The helical surface of the chemotaxis protein CheX from Yoonia sediminilitoris poses a mixed chemical problem. Leucine, methionine and phenylalanine side chains lie among glutamines, histidines and glutamates, so a binder must cover nonpolar patches without stranding the polar groups between them. Here a nanobody was edited against this site. All structures and effects on binding were inferred by computation, and none was observed experimentally.

Target sequence: MTSECATYDLPEVMKLEDCQELHSFLIKQQGTPVALNCTAVTRISGLAAQMIHFAAGEWAGEDVDFSLRDLSPGCITSLTTLGLGGLVANEGAAG

Starting nanobody: EVQLVESGGGLVQPGGSLRLSCTTSTSYPKPWGLGWYRQAPGKQRELVASIAPFMHWAYADSMKGRFTISRDNARNTVFLEMNNLTTEDTAVYYCNAYITRWDWHPLIYWGQGTQVTVSS

Numbering runs sequentially along each chain rather than following an antibody scheme. In the starting model, the binder's framework Y37 hydrogen-bonded to target Q50 and the backbone of G46 and L47. CDR2 lay against target H53 and F54, while CDR3 reached H23, I27, L47 and M51.

The first variant combined G to E at position 35 with S to T at position 50. Binder G35 grazed target Q50, and S50 hydrogen-bonded to target H53. Predicted binding was weaker, and no reliable pose emerged. Glutamate may have lacked room, or threonine's methyl group may have disturbed the hydrogen bond.

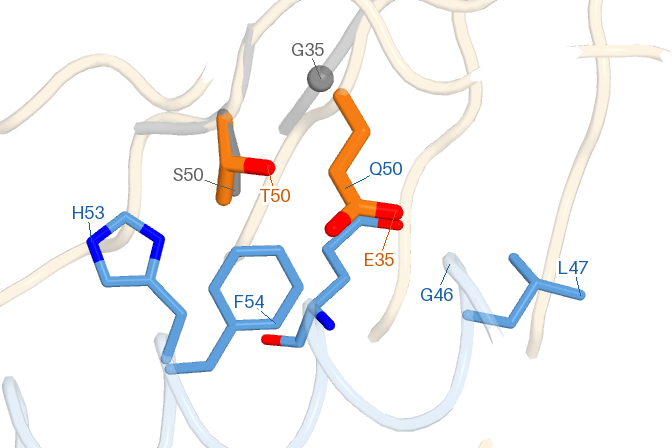
The edits G35E and S50T laid onto the earlier pose near target Q50 and H53, with old side chains gray, new ones orange and target residues blue. Only one of the repeated predictions is pictured each time, with dashes for its possible hydrogen bonds; a bond that most other predictions lack is treated as absent in the text.

The next variant changed G to S at position 33, which brushed target F54, and F to E at position 54, which rested on target G61. Computed binding went down sharply, leaving the pose uncertain. Repulsion from target E58 was one possible cause, and the loss of glycine another.

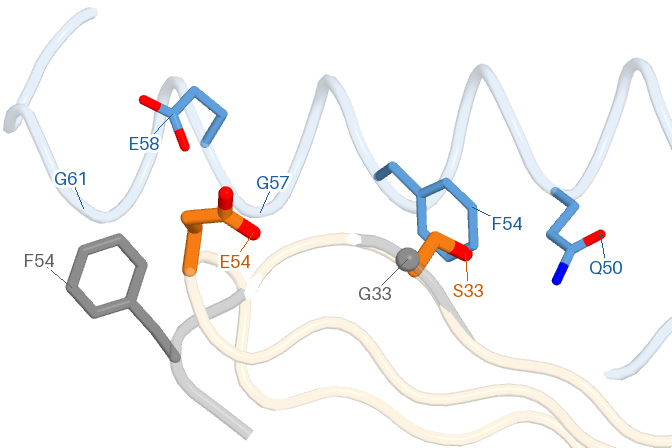
G33S and F54E laid onto the earlier pose near target F54, E58 and G61.

Y to L at position 59 was paired with Y to Q at position 98. Binder Y59 made a backbone hydrogen bond with target G83, and Y98 lay against target M51 and F54. The calculation strongly disfavored the pair and could not place the binder with confidence. Leucine could in principle keep a backbone bond, so suspicion fell on the lost ring at 98.

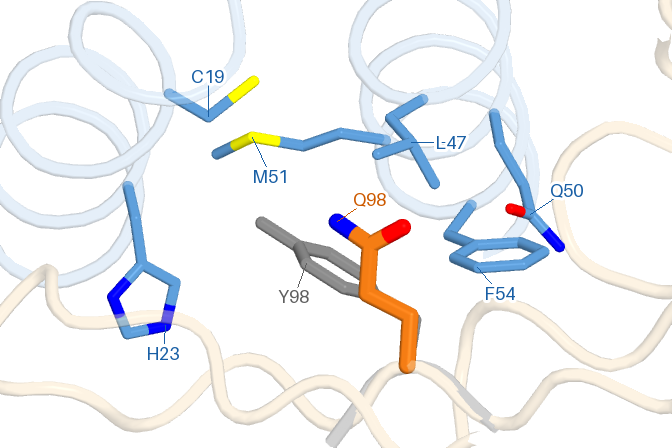
Y98Q laid onto the earlier pose near target M51 and F54.

Another variant took Y to W at position 98, beside those same target residues, and N to L at position 96, whose amide hydrogen-bonded to target Q50. It was predicted to bind much more weakly, without a dependable pose. Leucine cannot replace that bond, and tryptophan may have been too large.

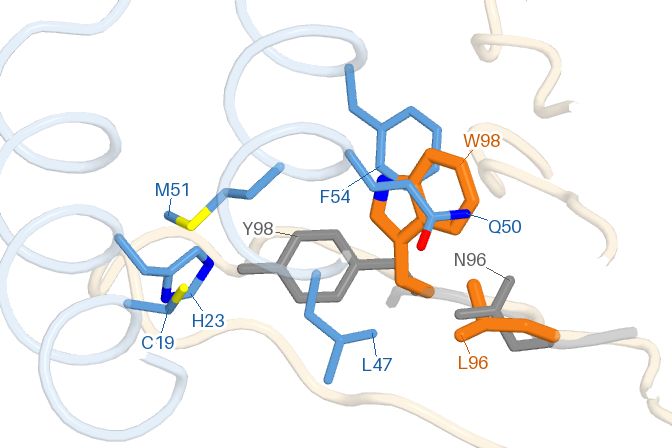
N96L and Y98W laid onto the earlier pose near target Q50, M51 and F54.

G to F at position 33, at the edge of target F54, came with F to R at position 54, against target G61. Predicted binding was far weaker, and the complex was poorly defined. Either the added bulk or the added charge could have been responsible.

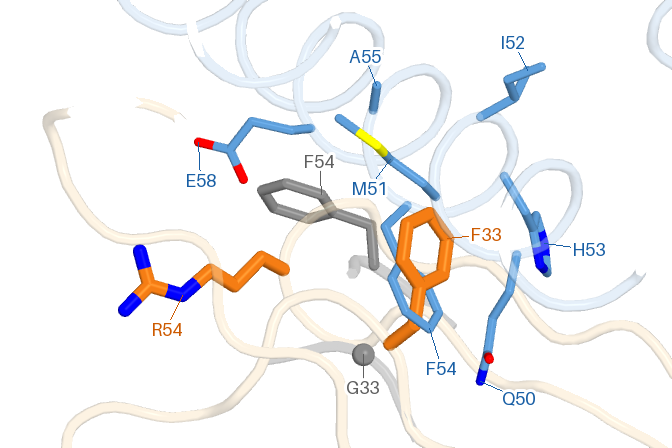
G33F and F54R laid onto the earlier pose near target M51, F54 and E58.

F to R at position 54, against target G61, was then combined with A to L at position 58, which lightly touched target H53 and L84. Computed binding went up, and this became the best design so far. R54 kept the G61 contact, L58 settled against target H53, G83 and L84, and binder W32 gained contacts with target H23, M51 and F54. Arginine plausibly suited the acidic neighborhood and leucine covered more surface, though their contributions could not be separated. Both edits were carried forward.

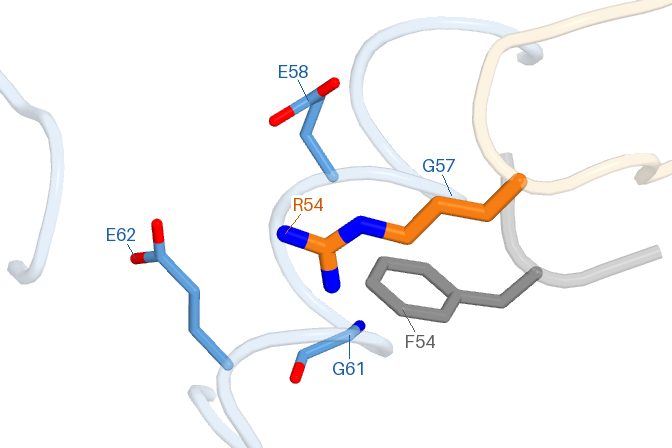
F54R beside target E58, G61 and E62.

On this background, G to F at position 33 was joined by W to G at position 104. Binder G33 skimmed target F54, and W104 had no persistent target contact in this model. The edits were predicted to be highly deleterious, and no trustworthy pose was found. Crowding at 33 or a looser CDR3 might have explained this.

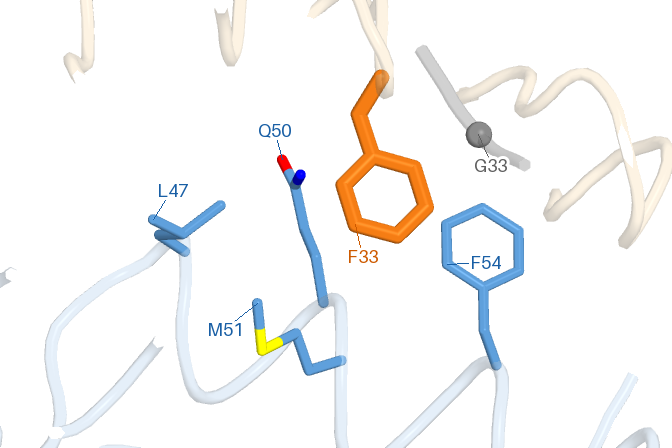
G33F near target Q50, M51 and F54.

Next came L to M at position 34, which grazed target Q50 and F54, and P to L at position 106, which by now only brushed target Q20. Predicted binding was much stronger, and both edits were kept in the best design so far. M34 remained marginal, but L106 lay against target C19, Q20 and H23 and made a backbone hydrogen bond to Q20. Binder W32 gained contact with target L26 and a hydrogen bond to E58, and binder Y98 bonded to target Q50, while binder L107 and W110 lost contacts. Replacing proline frees a backbone NH and relaxes the loop, a likely explanation, although neither edit was tested alone.

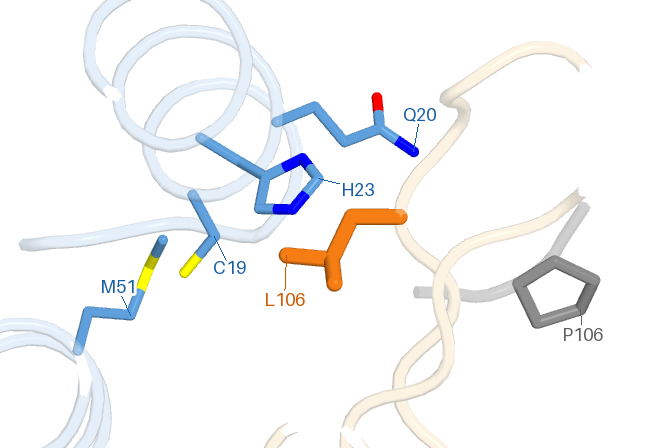
P106L beside target C19, Q20 and H23, with the old binder laid onto the new pose.

The following variant changed A to D at position 52, which nestled against target H53 and F54, and I to V at position 99, which made no lasting target contact. Computed binding fell steeply. D52 retained only F54, and V99 stayed clear of the target. Binder H105 gained target Q20, but binder L106 and I108 lost target C19, and binder L47 lost target L82. A carboxylate pressed against an aromatic ring probably unsettled the interface.

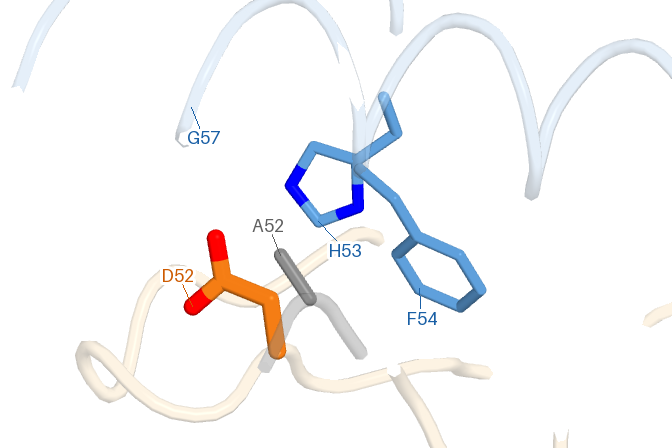
A52D beside target H53 and F54.

G to F at position 33, bordering target F54, was tried with Y to F at position 98, which hydrogen-bonded to target Q50 and touched M51 and F54. This variant was disfavored by the calculation. F33 reached target Q50, M51 and F54, and binder R54 formed a salt bridge with target E58. However, F98 lost the hydrogen bond and traded target F54 for L47, while binder W32 lost target H23, L26 and M51. The new ring at 33 apparently displaced useful contacts.

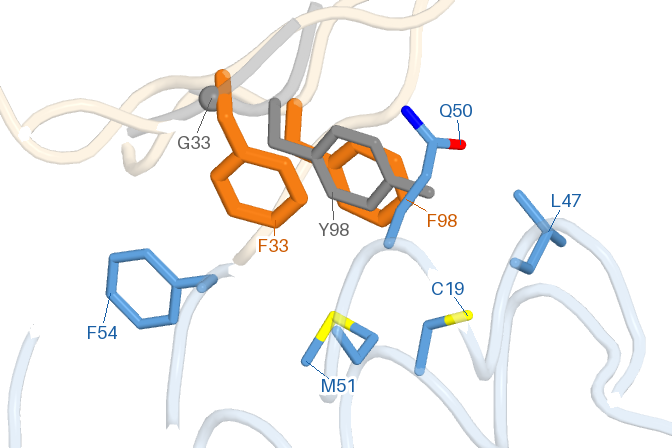
G33F and Y98F among target L47, Q50, M51 and F54.

G to I at position 33 accompanied H to T at position 105, where the old residues only grazed target F54 and Q20, respectively. The variant was predicted to bind far more weakly and had no settled pose. Every variant replacing G33 had fared worse, suggesting a need for glycine's size or flexibility, though each carried a second edit.

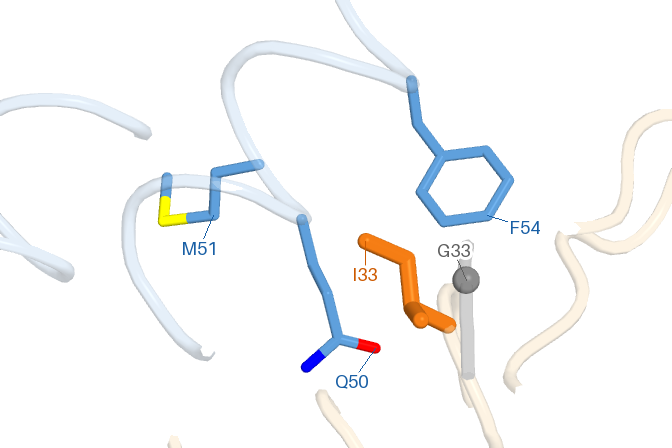
G33I near target Q50, M51 and F54.

G to Q at position 35, near target Q50, was paired with L to Y at position 58, now only lightly touching target H53. Computed binding dropped substantially, and the binder's placement was unclear. Such faint contacts explained little, but both edits added bulk where space may have been short.

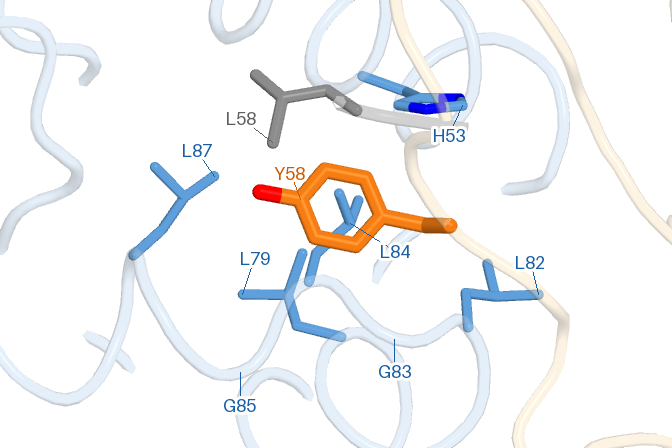
L58Y laid onto the earlier pose near target H53, G83 and L84.

Another variant introduced S to Y at position 50, the hydrogen-bond partner of target H53, and P to Y at position 53, which lay on target F54. It was heavily disfavored by the calculation, with no credible pose. Two large rings probably could not fit where compact residues had met the helix.

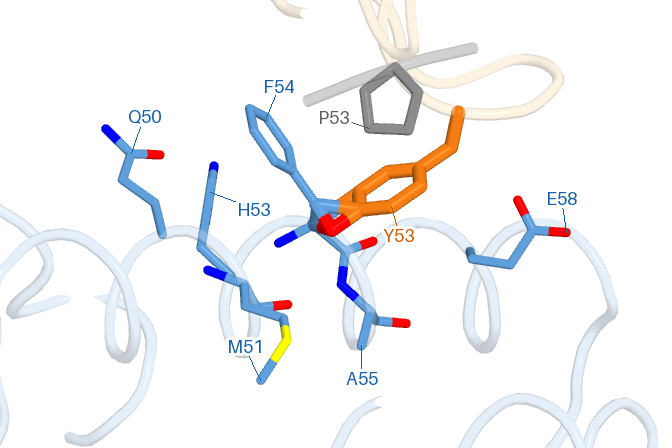
P53Y near target H53 and F54.

S to Q at position 50, again at the bond to target H53, came with M to K at position 34, which skimmed target Q50 and F54. Predicted binding was much weaker, and the pose was unresolved. Glutamine may have overreached the histidine, and lysine put a charge at a position that usually faces the nanobody's core.

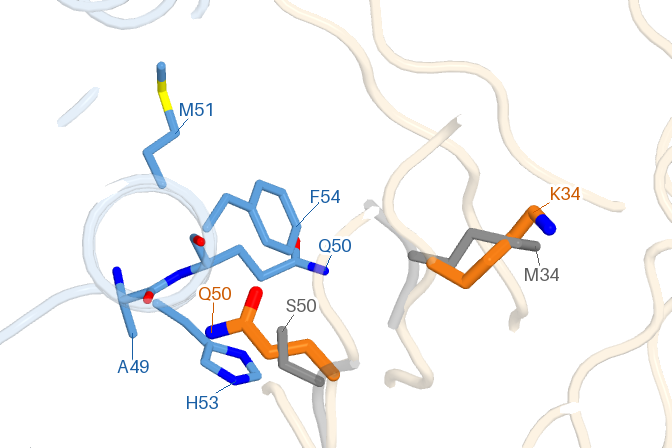
M34K and S50Q laid onto the earlier pose near target Q50, H53 and F54.

N to D at position 96 was combined with T to S at position 100. Binder N96 hydrogen-bonded to target Q50, while T100 both bonded to and rested on target H23. The pair was predicted to be strongly deleterious and gave no convincing complex. Aspartate exchanges a hydrogen-bond donor for a charge, and serine lacks a methyl group for packing, so either could have mattered.

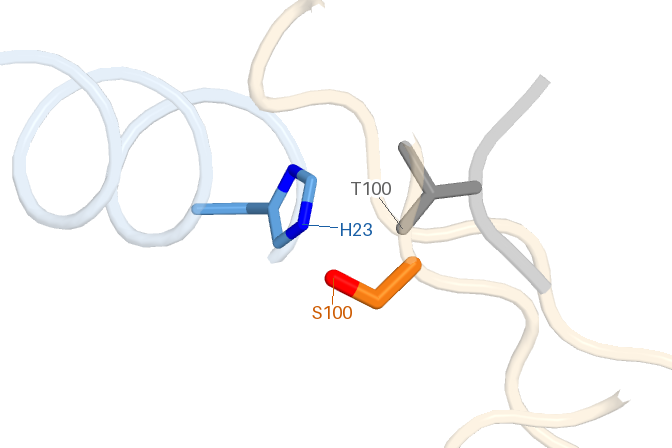
T100S laid onto the earlier pose beside target H23.

Y to R at position 59, no longer in steady contact with the target, was paired with I to R at position 108, which lay against target L16 and C19. Computed binding went down markedly, and no pose could be trusted. A charged group probably suited that nonpolar patch poorly.

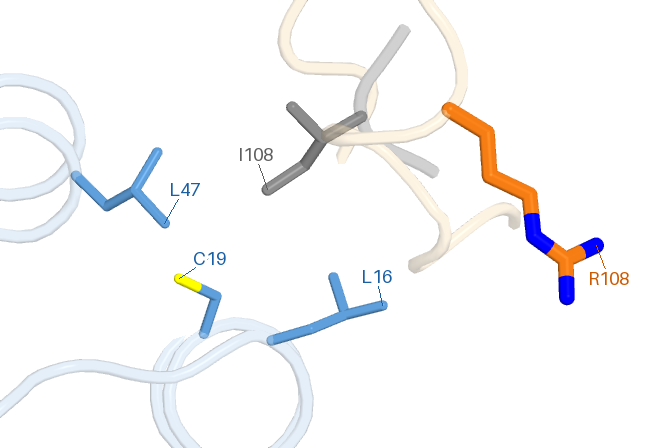
I108R laid onto the earlier pose near target L16 and C19.

The best design overall carried L to M at position 34, F to R at position 54, A to L at position 58 and P to L at position 106. It was predicted to bind much more tightly than the start, although confidence in its interface was only moderate.

Final nanobody: EVQLVESGGGLVQPGGSLRLSCTTSTSYPKPWGMGWYRQAPGKQRELVASIAPRMHWLYADSMKGRFTISRDNARNTVFLEMNNLTTEDTAVYYCNAYITRWDWHLLIYWGQGTQVTVSS

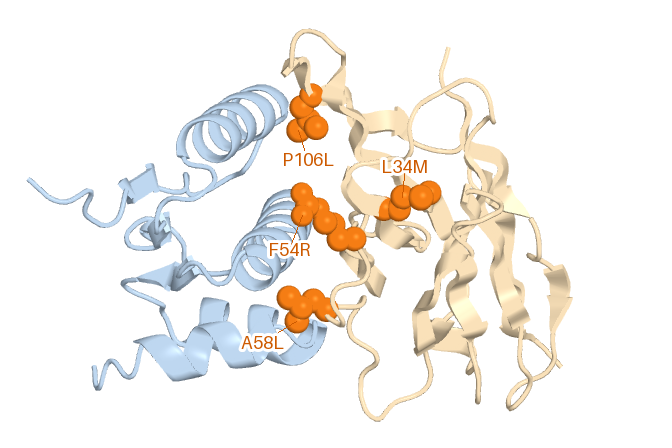
The final complex, with the target pale blue, the binder pale orange and side chains that differ from the start as orange spheres.

Because edits came in pairs, the preferences of single positions remained inferences. The predictions favored hydrogen-bond partners for the target's polar residues: binder Y37, N96 and Y98 for Q50, S50 for H53, and T100 for H23. They favored aromatic cover from binder W32 and Y98 over target M51 and F54, with compact A52 and P53 alongside, and aliphatic residues at binder 106 and 108 against target L16, C19, Q20 and H23. Positive charge suited binder position 54, where arginine formed a salt bridge with target E62 in the final model. The calculations argued against replacing binder G33, G35 or S50 with anything larger, placing acidic groups at 52, 54 or 96, and introducing positive charge at 34 or 108.